# Side-chain replacements in a nanobody against steroid delta-isomerase

The target was steroid delta-isomerase from Rhodohalobacter. The site examined spanned helical, strand and loop segments and mixed hydrophobic, polar and acidic residues.

Target sequence: MDYPVQQQFEAFNNRDIDAFMESYAPKITVENGSGEEMMSGSEEIRTFYSSVFKNSPNLHCEIVNRTSVGDWVFDEEKIQGLNAEGFPEEAHAVVAYLVDDGQITFVRMYT

Starting nanobody (VHH) sequence: QVQLQESGGGLVQAGGSLRLSCAASGNIFRGGWRGWYRQAPGKEREFVAAIILVTITNYADSVKGRFTISRDNAKNTVYLQMNSLKPEDTAVYYCASDYNKYWGQGTQVTVSS

Computed backbone of the complex, before any changes:
Amino acid sequence: MDYPVQQQFEAFNNRDIDAFMESYAPKITVENGSGEEMMSGSEEIRTFYSSVFKNSPNLHCEIVNRTSVGDWVFDEEKIQGLNAEGFPEEAHAVVAYLVDDGQITFVRMYT
Amino acid sequence: QVQLQESGGGLVQAGGSLRLSCAASGNIFRGGWRGWYRQAPGKEREFVAAIILVTITNYADSVKGRFTISRDNAKNTVYLQMNSLKPEDTAVYYCASDYNKYWGQGTQVTVSS
């Protein structure tokens, strides 16, 4: 696949954890906008998103804007149908993805 | 198999502070959803605060500005810092994980006037 960011977006909307994980490198790092590490390694990604997919039957992500520069993809995302106790069902973020050798190796989430 | 153990409860004067801890063990994601609930005698259990990942938090209106939820990834532990405590904060405080699938046994917080 030449576009792992698009692949994981489609898998997310299908709540398909196996397809979703195909886009992520084993040594993936995910950070928030302050540079704090949220997740490290593909197993943490699988564990977190497996739970989200299982608990969120109405999960849906819309890409509002996409910009690419070099190996970076920047998506403005609106997510609805999140099912997490004590949190809004909706989220809005800009997500930066670094793609190397056909897989996502780094993510930063800006909210 | 997830086990949650609360600690840090006790007796404190109004206006004082306490920090509760919730240590997790078993097959659990360290950045996963964790929540704090409380239950006073004769009342329903109520939501206090939740954290998901490192920095995504939410609070009940009654505790906003006084309580802070945080986590220590190295210890697989979530904290509730409770400042400016009031007698109405008196309750058993429970830690929960995996969207209320697992619960600790609770820790008593008593705030005296």

Numbering ran sequentially along each chain, without an antibody numbering scheme. Each variant was made from the best design so far, called the template. All structures and all effects on binding were computed rather than measured. The starting nanobody could not be placed reliably on the target.

## I to L at position 51, N to F at 58, Y to I at 99

The effect of these replacements was to reduce predicted binding. Neither the template nor this variant, altered in the binding loops CDR2 and CDR3, had a dependable placement, so contacts could not explain the decline. The starting sequence was retained.

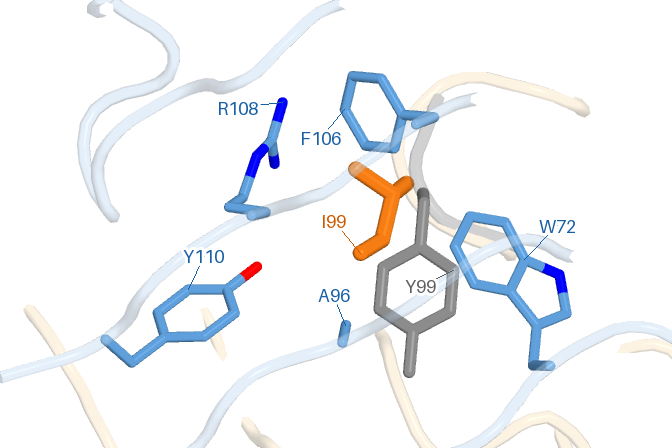
Y to I at position 99 is shown near target W72, F106 and Y110, with the old binder overlaid on the new pose (old side chain gray, new orange, target blue). These views use one predicted model apiece and draw its polar contacts as dashes; the discussion ignores those that don't recur across predictions.

## F to D at position 29, L to R at 53, I to T at 56

Predicted binding went down with this combination. Three hydrophobic side chains became charged or polar, but the binding geometry remained too uncertain to suggest a cause. The template was unchanged.

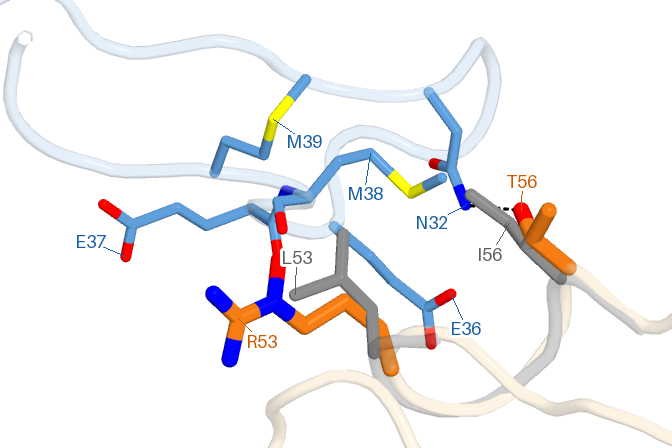
L to R at position 53 and I to T at 56 appear near target E36, E37 and M38, with the old binder overlaid on the new pose.

## F to S at position 29

Modelled engagement of the target intensified greatly. The nanobody now adopted a well-defined position, with S29 of CDR1 resting against target F48. The small serine may have allowed a close approach that phenylalanine had obstructed. This variant became the template.

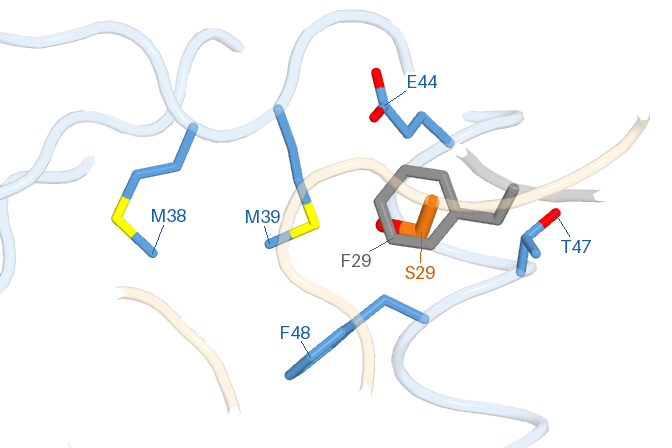
F to S at position 29 is shown with target E44, T47 and F48.

## A to E at position 50, I to L at 52, N to Y at 58

These replacements sharply reduced predicted binding and were discarded. All three original CDR2 residues had contacted target F87, while binder I52 also met target F48 and binder N58 hydrogen-bonded to the target G86 backbone. The variant had no reliable placement. A charge beside an aromatic ring may have been costly, but this comparison could not separate the three changes.

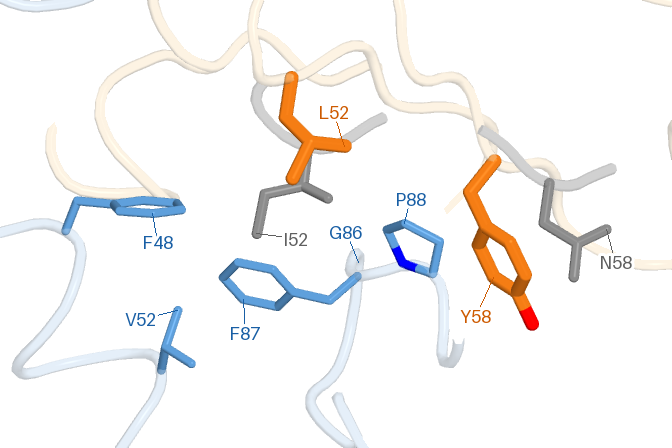
N to Y at position 58 and I to L at 52 appear with target F48, G86 and F87.

## S to L at position 29, R to N at 30, I to D at 56

Predicted binding went down steeply, and the template was kept. Binder R30 had formed salt bridges with target E37 and E44, which neutral asparagine could not reproduce. The variant also put bulk back near target F48 and charge where binder I56 had met target F87 and A91. Any of these changes could have caused the accompanying loss of a defined complex.

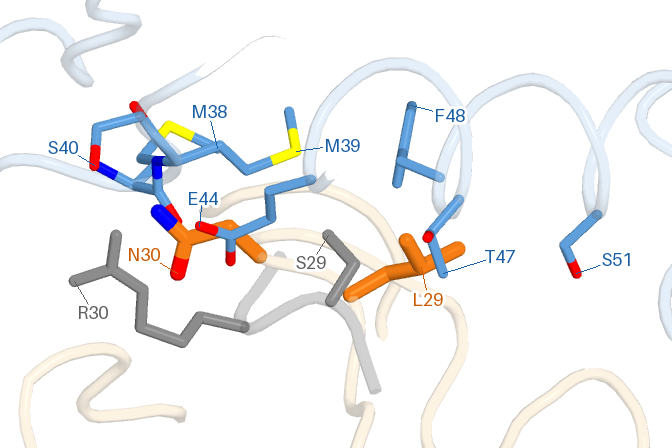
R to N at position 30 and S to L at 29 are overlaid on the earlier pose near target S40, E44 and F48.

## G to R at position 32, I to L at 51, Y to L at 99

Computed engagement waned markedly, and the set was dropped. Binder G32 and I51 had only grazed target F48 and F87, respectively, whereas binder Y99 had lain against target N55 and A84. The variant's orientation was uncertain, leaving both crowding by arginine and loss of the aromatic ring as possible causes.

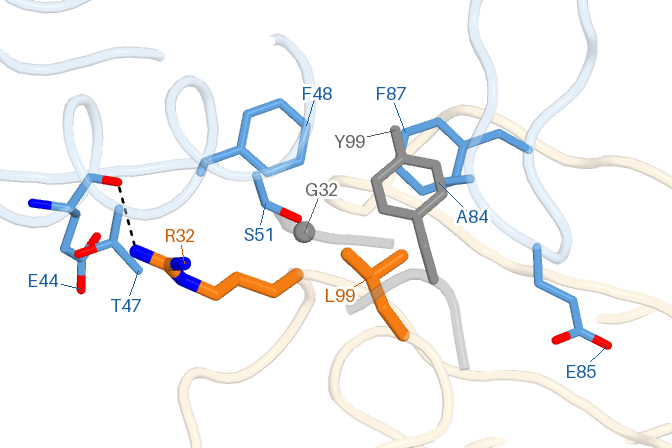
Y to L at position 99 and G to R at 32 appear with target F48, S51 and A84.

## I to L at position 52

This replacement alone greatly reduced predicted binding and was not adopted. Binder I52 had touched both target F48 and F87, but the leucine variant could not be positioned reliably. Because the two side chains are isomers, this template appeared sensitive to the shape of the branching.

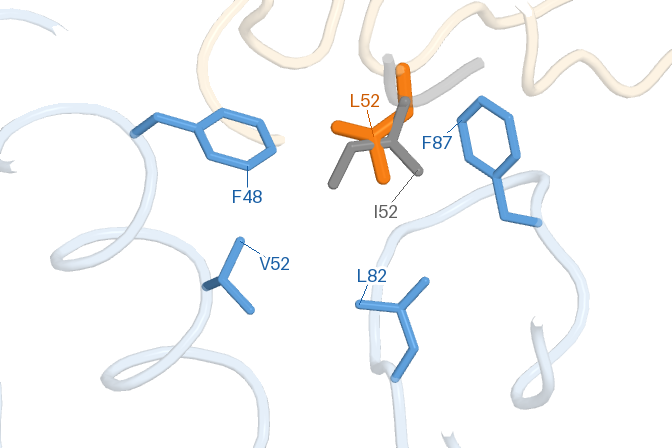
I to L at position 52 is shown with target F48, V52, L82 and F87.

## W to N at position 33, N to V at 58, Y to L at 99

Predicted binding fell substantially, so the template stood. Binder W33 had covered target A84 and F87, binder N58 had bonded to the target G86 backbone, and binder Y99 had met target N55 and A84. Removing two rings and a hydrogen-bonding group plausibly loosened the hold on this target loop, although no trustworthy geometry remained to examine.

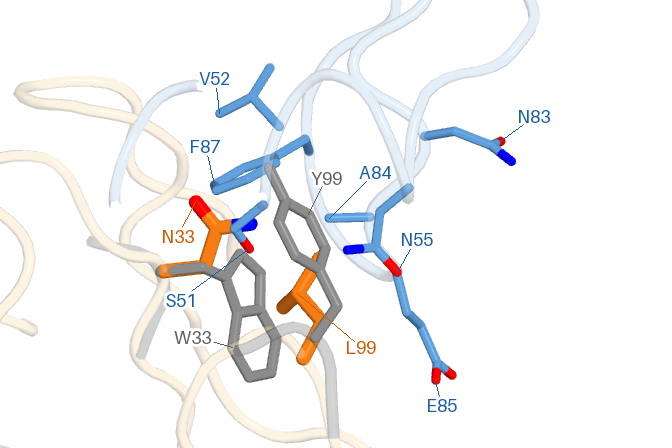
Y to L at position 99 and W to N at 33 are overlaid on the earlier pose near target N55, A84 and F87.

## I to L at position 56

Modelled engagement waned sharply, and the variant was set aside. Binder I56 had rested against target F87 and A91, whereas leucine left the complex poorly defined. Hydrophobic character alone was apparently insufficient in this template.

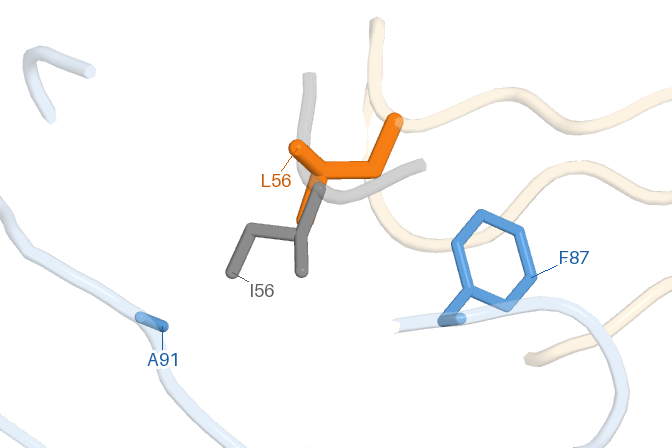
I to L at position 56 is shown with target F87 and A91.

## R to K at position 30, I to W at 52, I to F at 56

The effect was a large reduction in predicted binding, and nothing was carried forward. Lysine kept the charge that had paired with target E37 and E44 but lacked arginine's broad hydrogen-bonding group. The two larger rings may have crowded target F87, which both isoleucines had contacted. Without a credible placement, neither explanation could be checked.

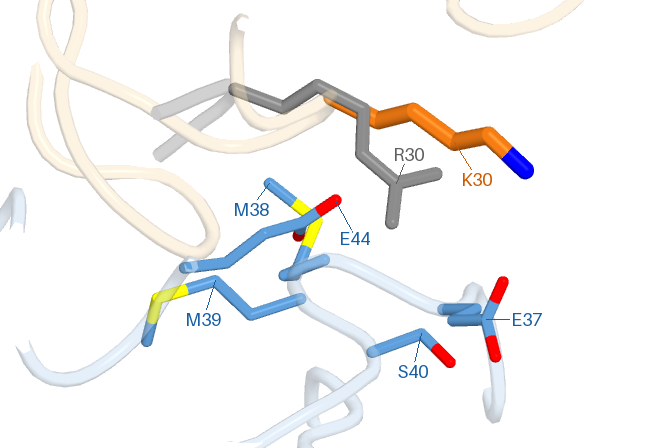
R to K at position 30 is shown with target E37, S40 and E44.

## T to E at position 55, N to G at 58, Y to F at 99

Predicted binding went up, and all three replacements entered the template. Binder E55 preserved threonine's hydrogen bond to target T111, while binder G58 gave up the bond to target G86 and only brushed that loop. Binder F99 retained target N55 and A84 and added S51, V52 and N83, although binder D98 lost its hydrogen bond to target S51. Removing the hydroxyl may have let the ring settle more closely, but its contribution was not isolated.

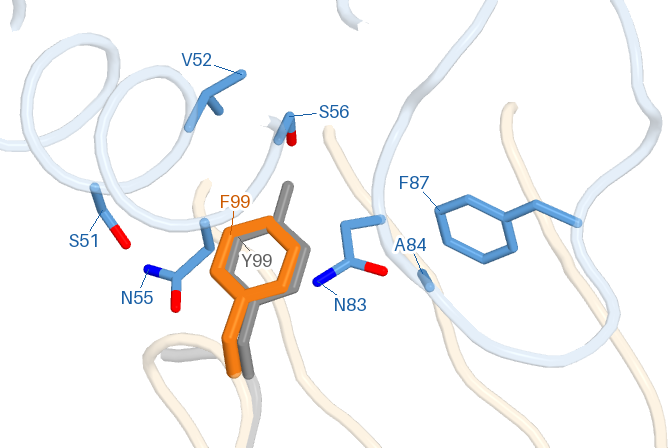
Y to F at position 99 is shown with target S51, V52, N55, N83 and A84.

## I to V at position 52

Computed engagement waned, and isoleucine was retained. Valine still reached target F48 and F87, but binder W33 lost its contact with target F87. Shortening the side chain by one carbon may have disturbed the neighbouring packing.

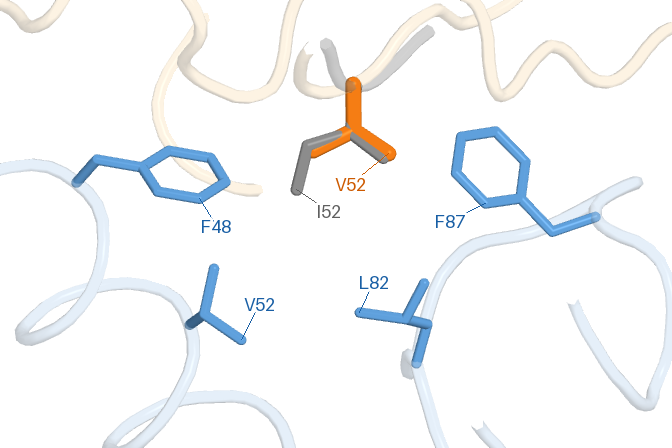
I to V at position 52 is shown with target F48, L82 and F87.

## V to I at position 54, T to S at 57, G to K at 58

Together these replacements reduced predicted binding and were rejected. Binder I54 kept valine's contacts with target N32 and M38, and binder S57 lost a marginal contact with target G86 through P88. Binder K58 lay against target G86 and F87, but binder A50 no longer met F87. The added packing may therefore have displaced a more useful contact.

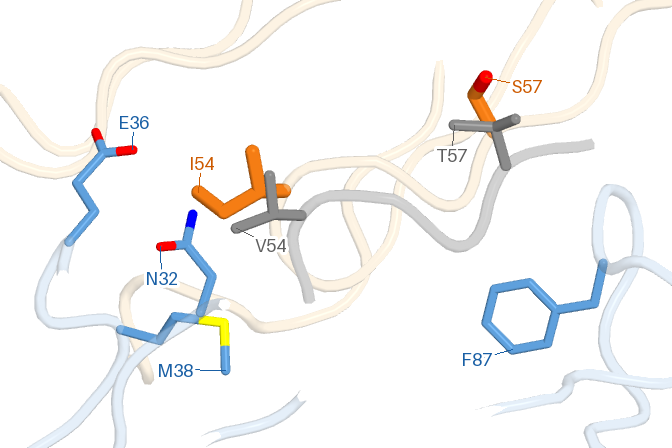
V to I at position 54 and T to S at 57 appear with target N32, M38 and F87.

## G to M at position 58

Predicted binding dropped steeply, and glycine stayed. Binder G58 had skimmed target G86 and F87, while methionine left the nanobody without a dependable orientation. A long side chain probably fitted poorly beside this loop.

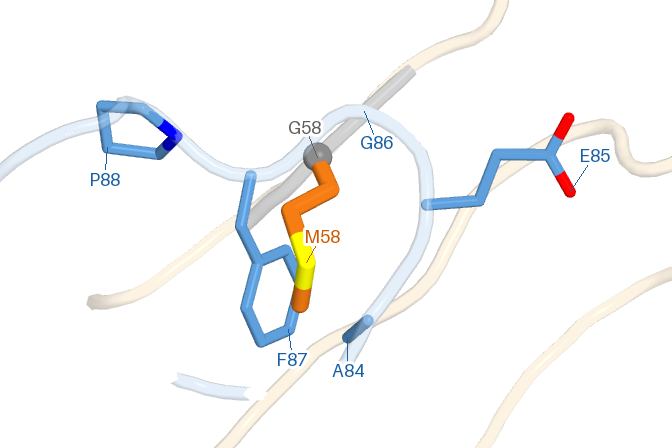
G to M at position 58 is overlaid on the earlier pose near target G86, F87 and P88.

## F to N at position 99

Modelled engagement weakened, so phenylalanine was kept. Asparagine touched target N55 and hydrogen-bonded to the target N83 backbone, and binder D98 regained its bond to target S51. These polar gains apparently did not repay the loss of ring packing against target S51, V52 and A84.

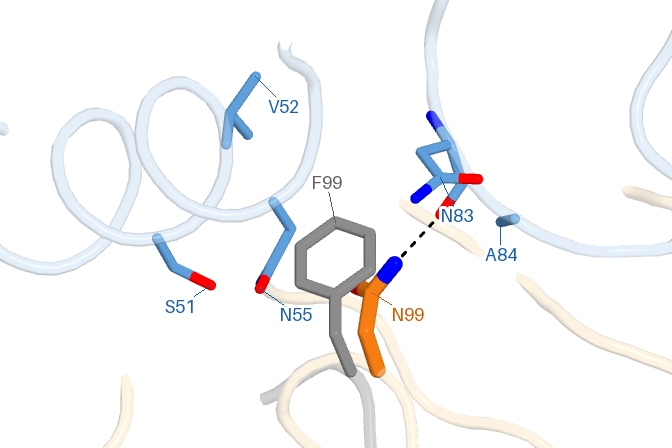
F to N at position 99 is shown with target V52, N55 and N83.

## G to R at position 58

Arginine strongly reduced predicted binding and was not retained. It pressed against target F87, which glycine had only grazed, but binder framework residue F47 lost contact with target E85. As with lysine, a long side chain here seemed to gain local contact at a neighbour's expense.

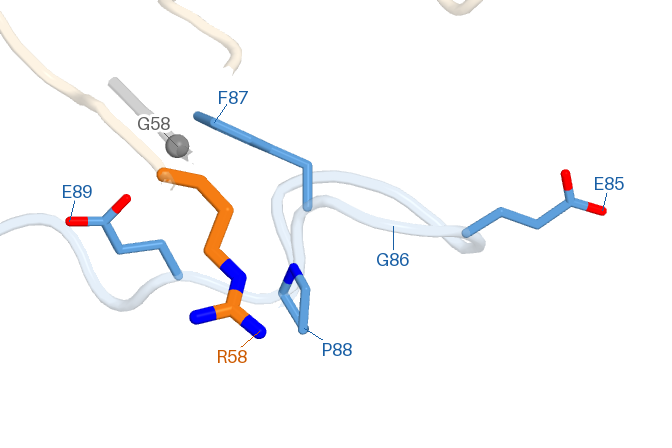
G to R at position 58 is shown with target E85, G86 and F87.

## G to V at position 31

Predicted binding rose, and valine joined the template. Glycine had scarcely reached target M38, M39 and F48, whereas valine packed against all three. Covering this hydrophobic patch appeared to outweigh the loss of binder R30's hydrogen bonds to target S40 and E44 and of binder L53's contact with target M109.

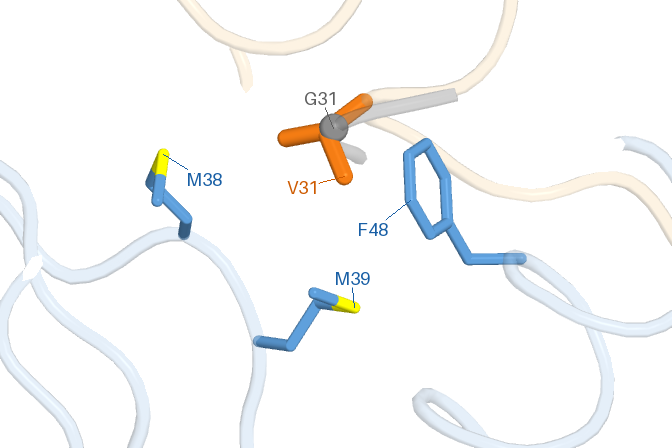
G to V at position 31 is shown with target M38, M39 and F48.

## G to R at position 32

Computed engagement waned severely, and the template was unchanged. Binder G32 had lightly touched target F48, and arginine left no reliably defined complex. Unlike its neighbour, this position may have lacked room for a bulky side chain or required glycine's backbone flexibility.

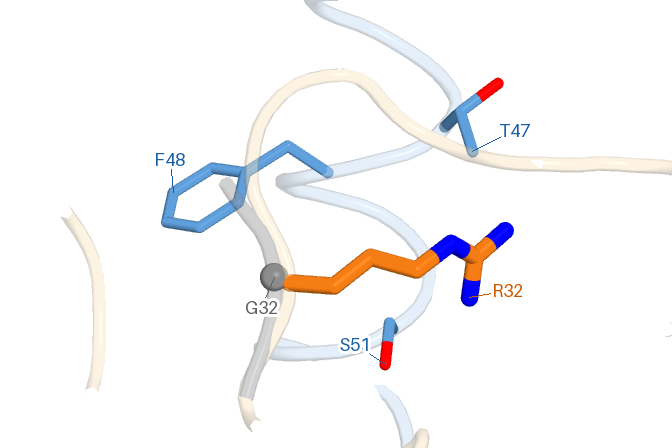
G to R at position 32 is overlaid on the earlier pose near target T47, F48 and S51.

## I to L at position 52, V to G at 54, I to L at 56

The combined effect was to boost predicted binding, and the variant became the template. Binder L52 maintained contact with target F48 and F87, and binder L56 packed against F87, which isoleucine by then only grazed. Binder G54 relinquished valine's contacts with target E36 and M38. Elsewhere, binder R30 gained packing against target E44, and binder W33 gained a hydrogen bond to the target E85 backbone.

Each leucine alone had been strongly unfavorable in an earlier template. Glycine may have let CDR2 adjust to them, but their pairing or the intervening replacements could also have been responsible.

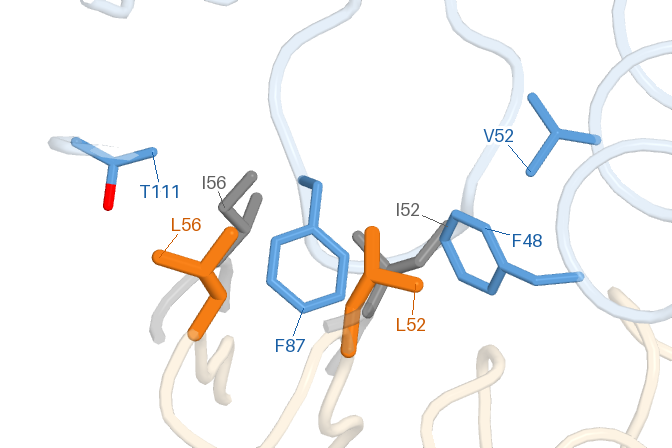
I to L at positions 52 and 56 is shown with target F48, V52, F87 and T111.

## The resulting design and the target's preferences

The last variant was the best overall, with a confidently modelled interface and far better predicted binding than the start. It carried S29, V31, L52, G54, E55, L56, G58 and F99.

Final sequence: QVQLQESGGGLVQAGGSLRLSCAASGNISRVGWRGWYRQAPGKEREFVAAILLGELTGYADSVKGRFTISRDNAKNTVYLQMNSLKPEDTAVYYCASDFNKYWGQGTQVTVSS

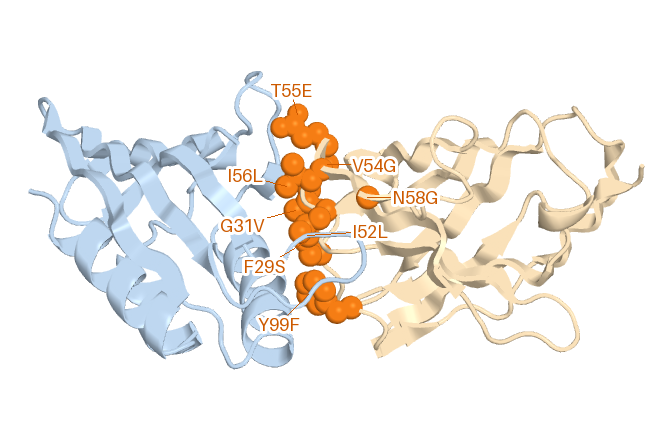
The whole final complex is shown with the target pale blue, the binder pale orange and side chains that differ from the start as orange spheres.

The predictions favored closely fitted hydrophobic coverage of target F48 and F87. Binder L52 spanned both rings, V31 and L53 covered target M38 and F48, and W33, A50 and L56 surrounded target F87. At binder position 99, phenylalanine against target S51, V52, N55 and A84 was preferred to a smaller hydrogen-bonding residue. Polar contacts completed the interface, with binder R30 pairing with target E37 and E44 and binder W33 and Y37 bonding to target E85, although none of these residues was tested alone.

The predictions also favored serine at binder position 29, valine at 31, glycine at 32 and 58, and isoleucine or leucine at 52 and 56, depending on the surrounding sequence. They disfavored phenylalanine at 29, arginine at 32, shortening to valine at 52, long side chains at 58 and loss of the aromatic ring at 99.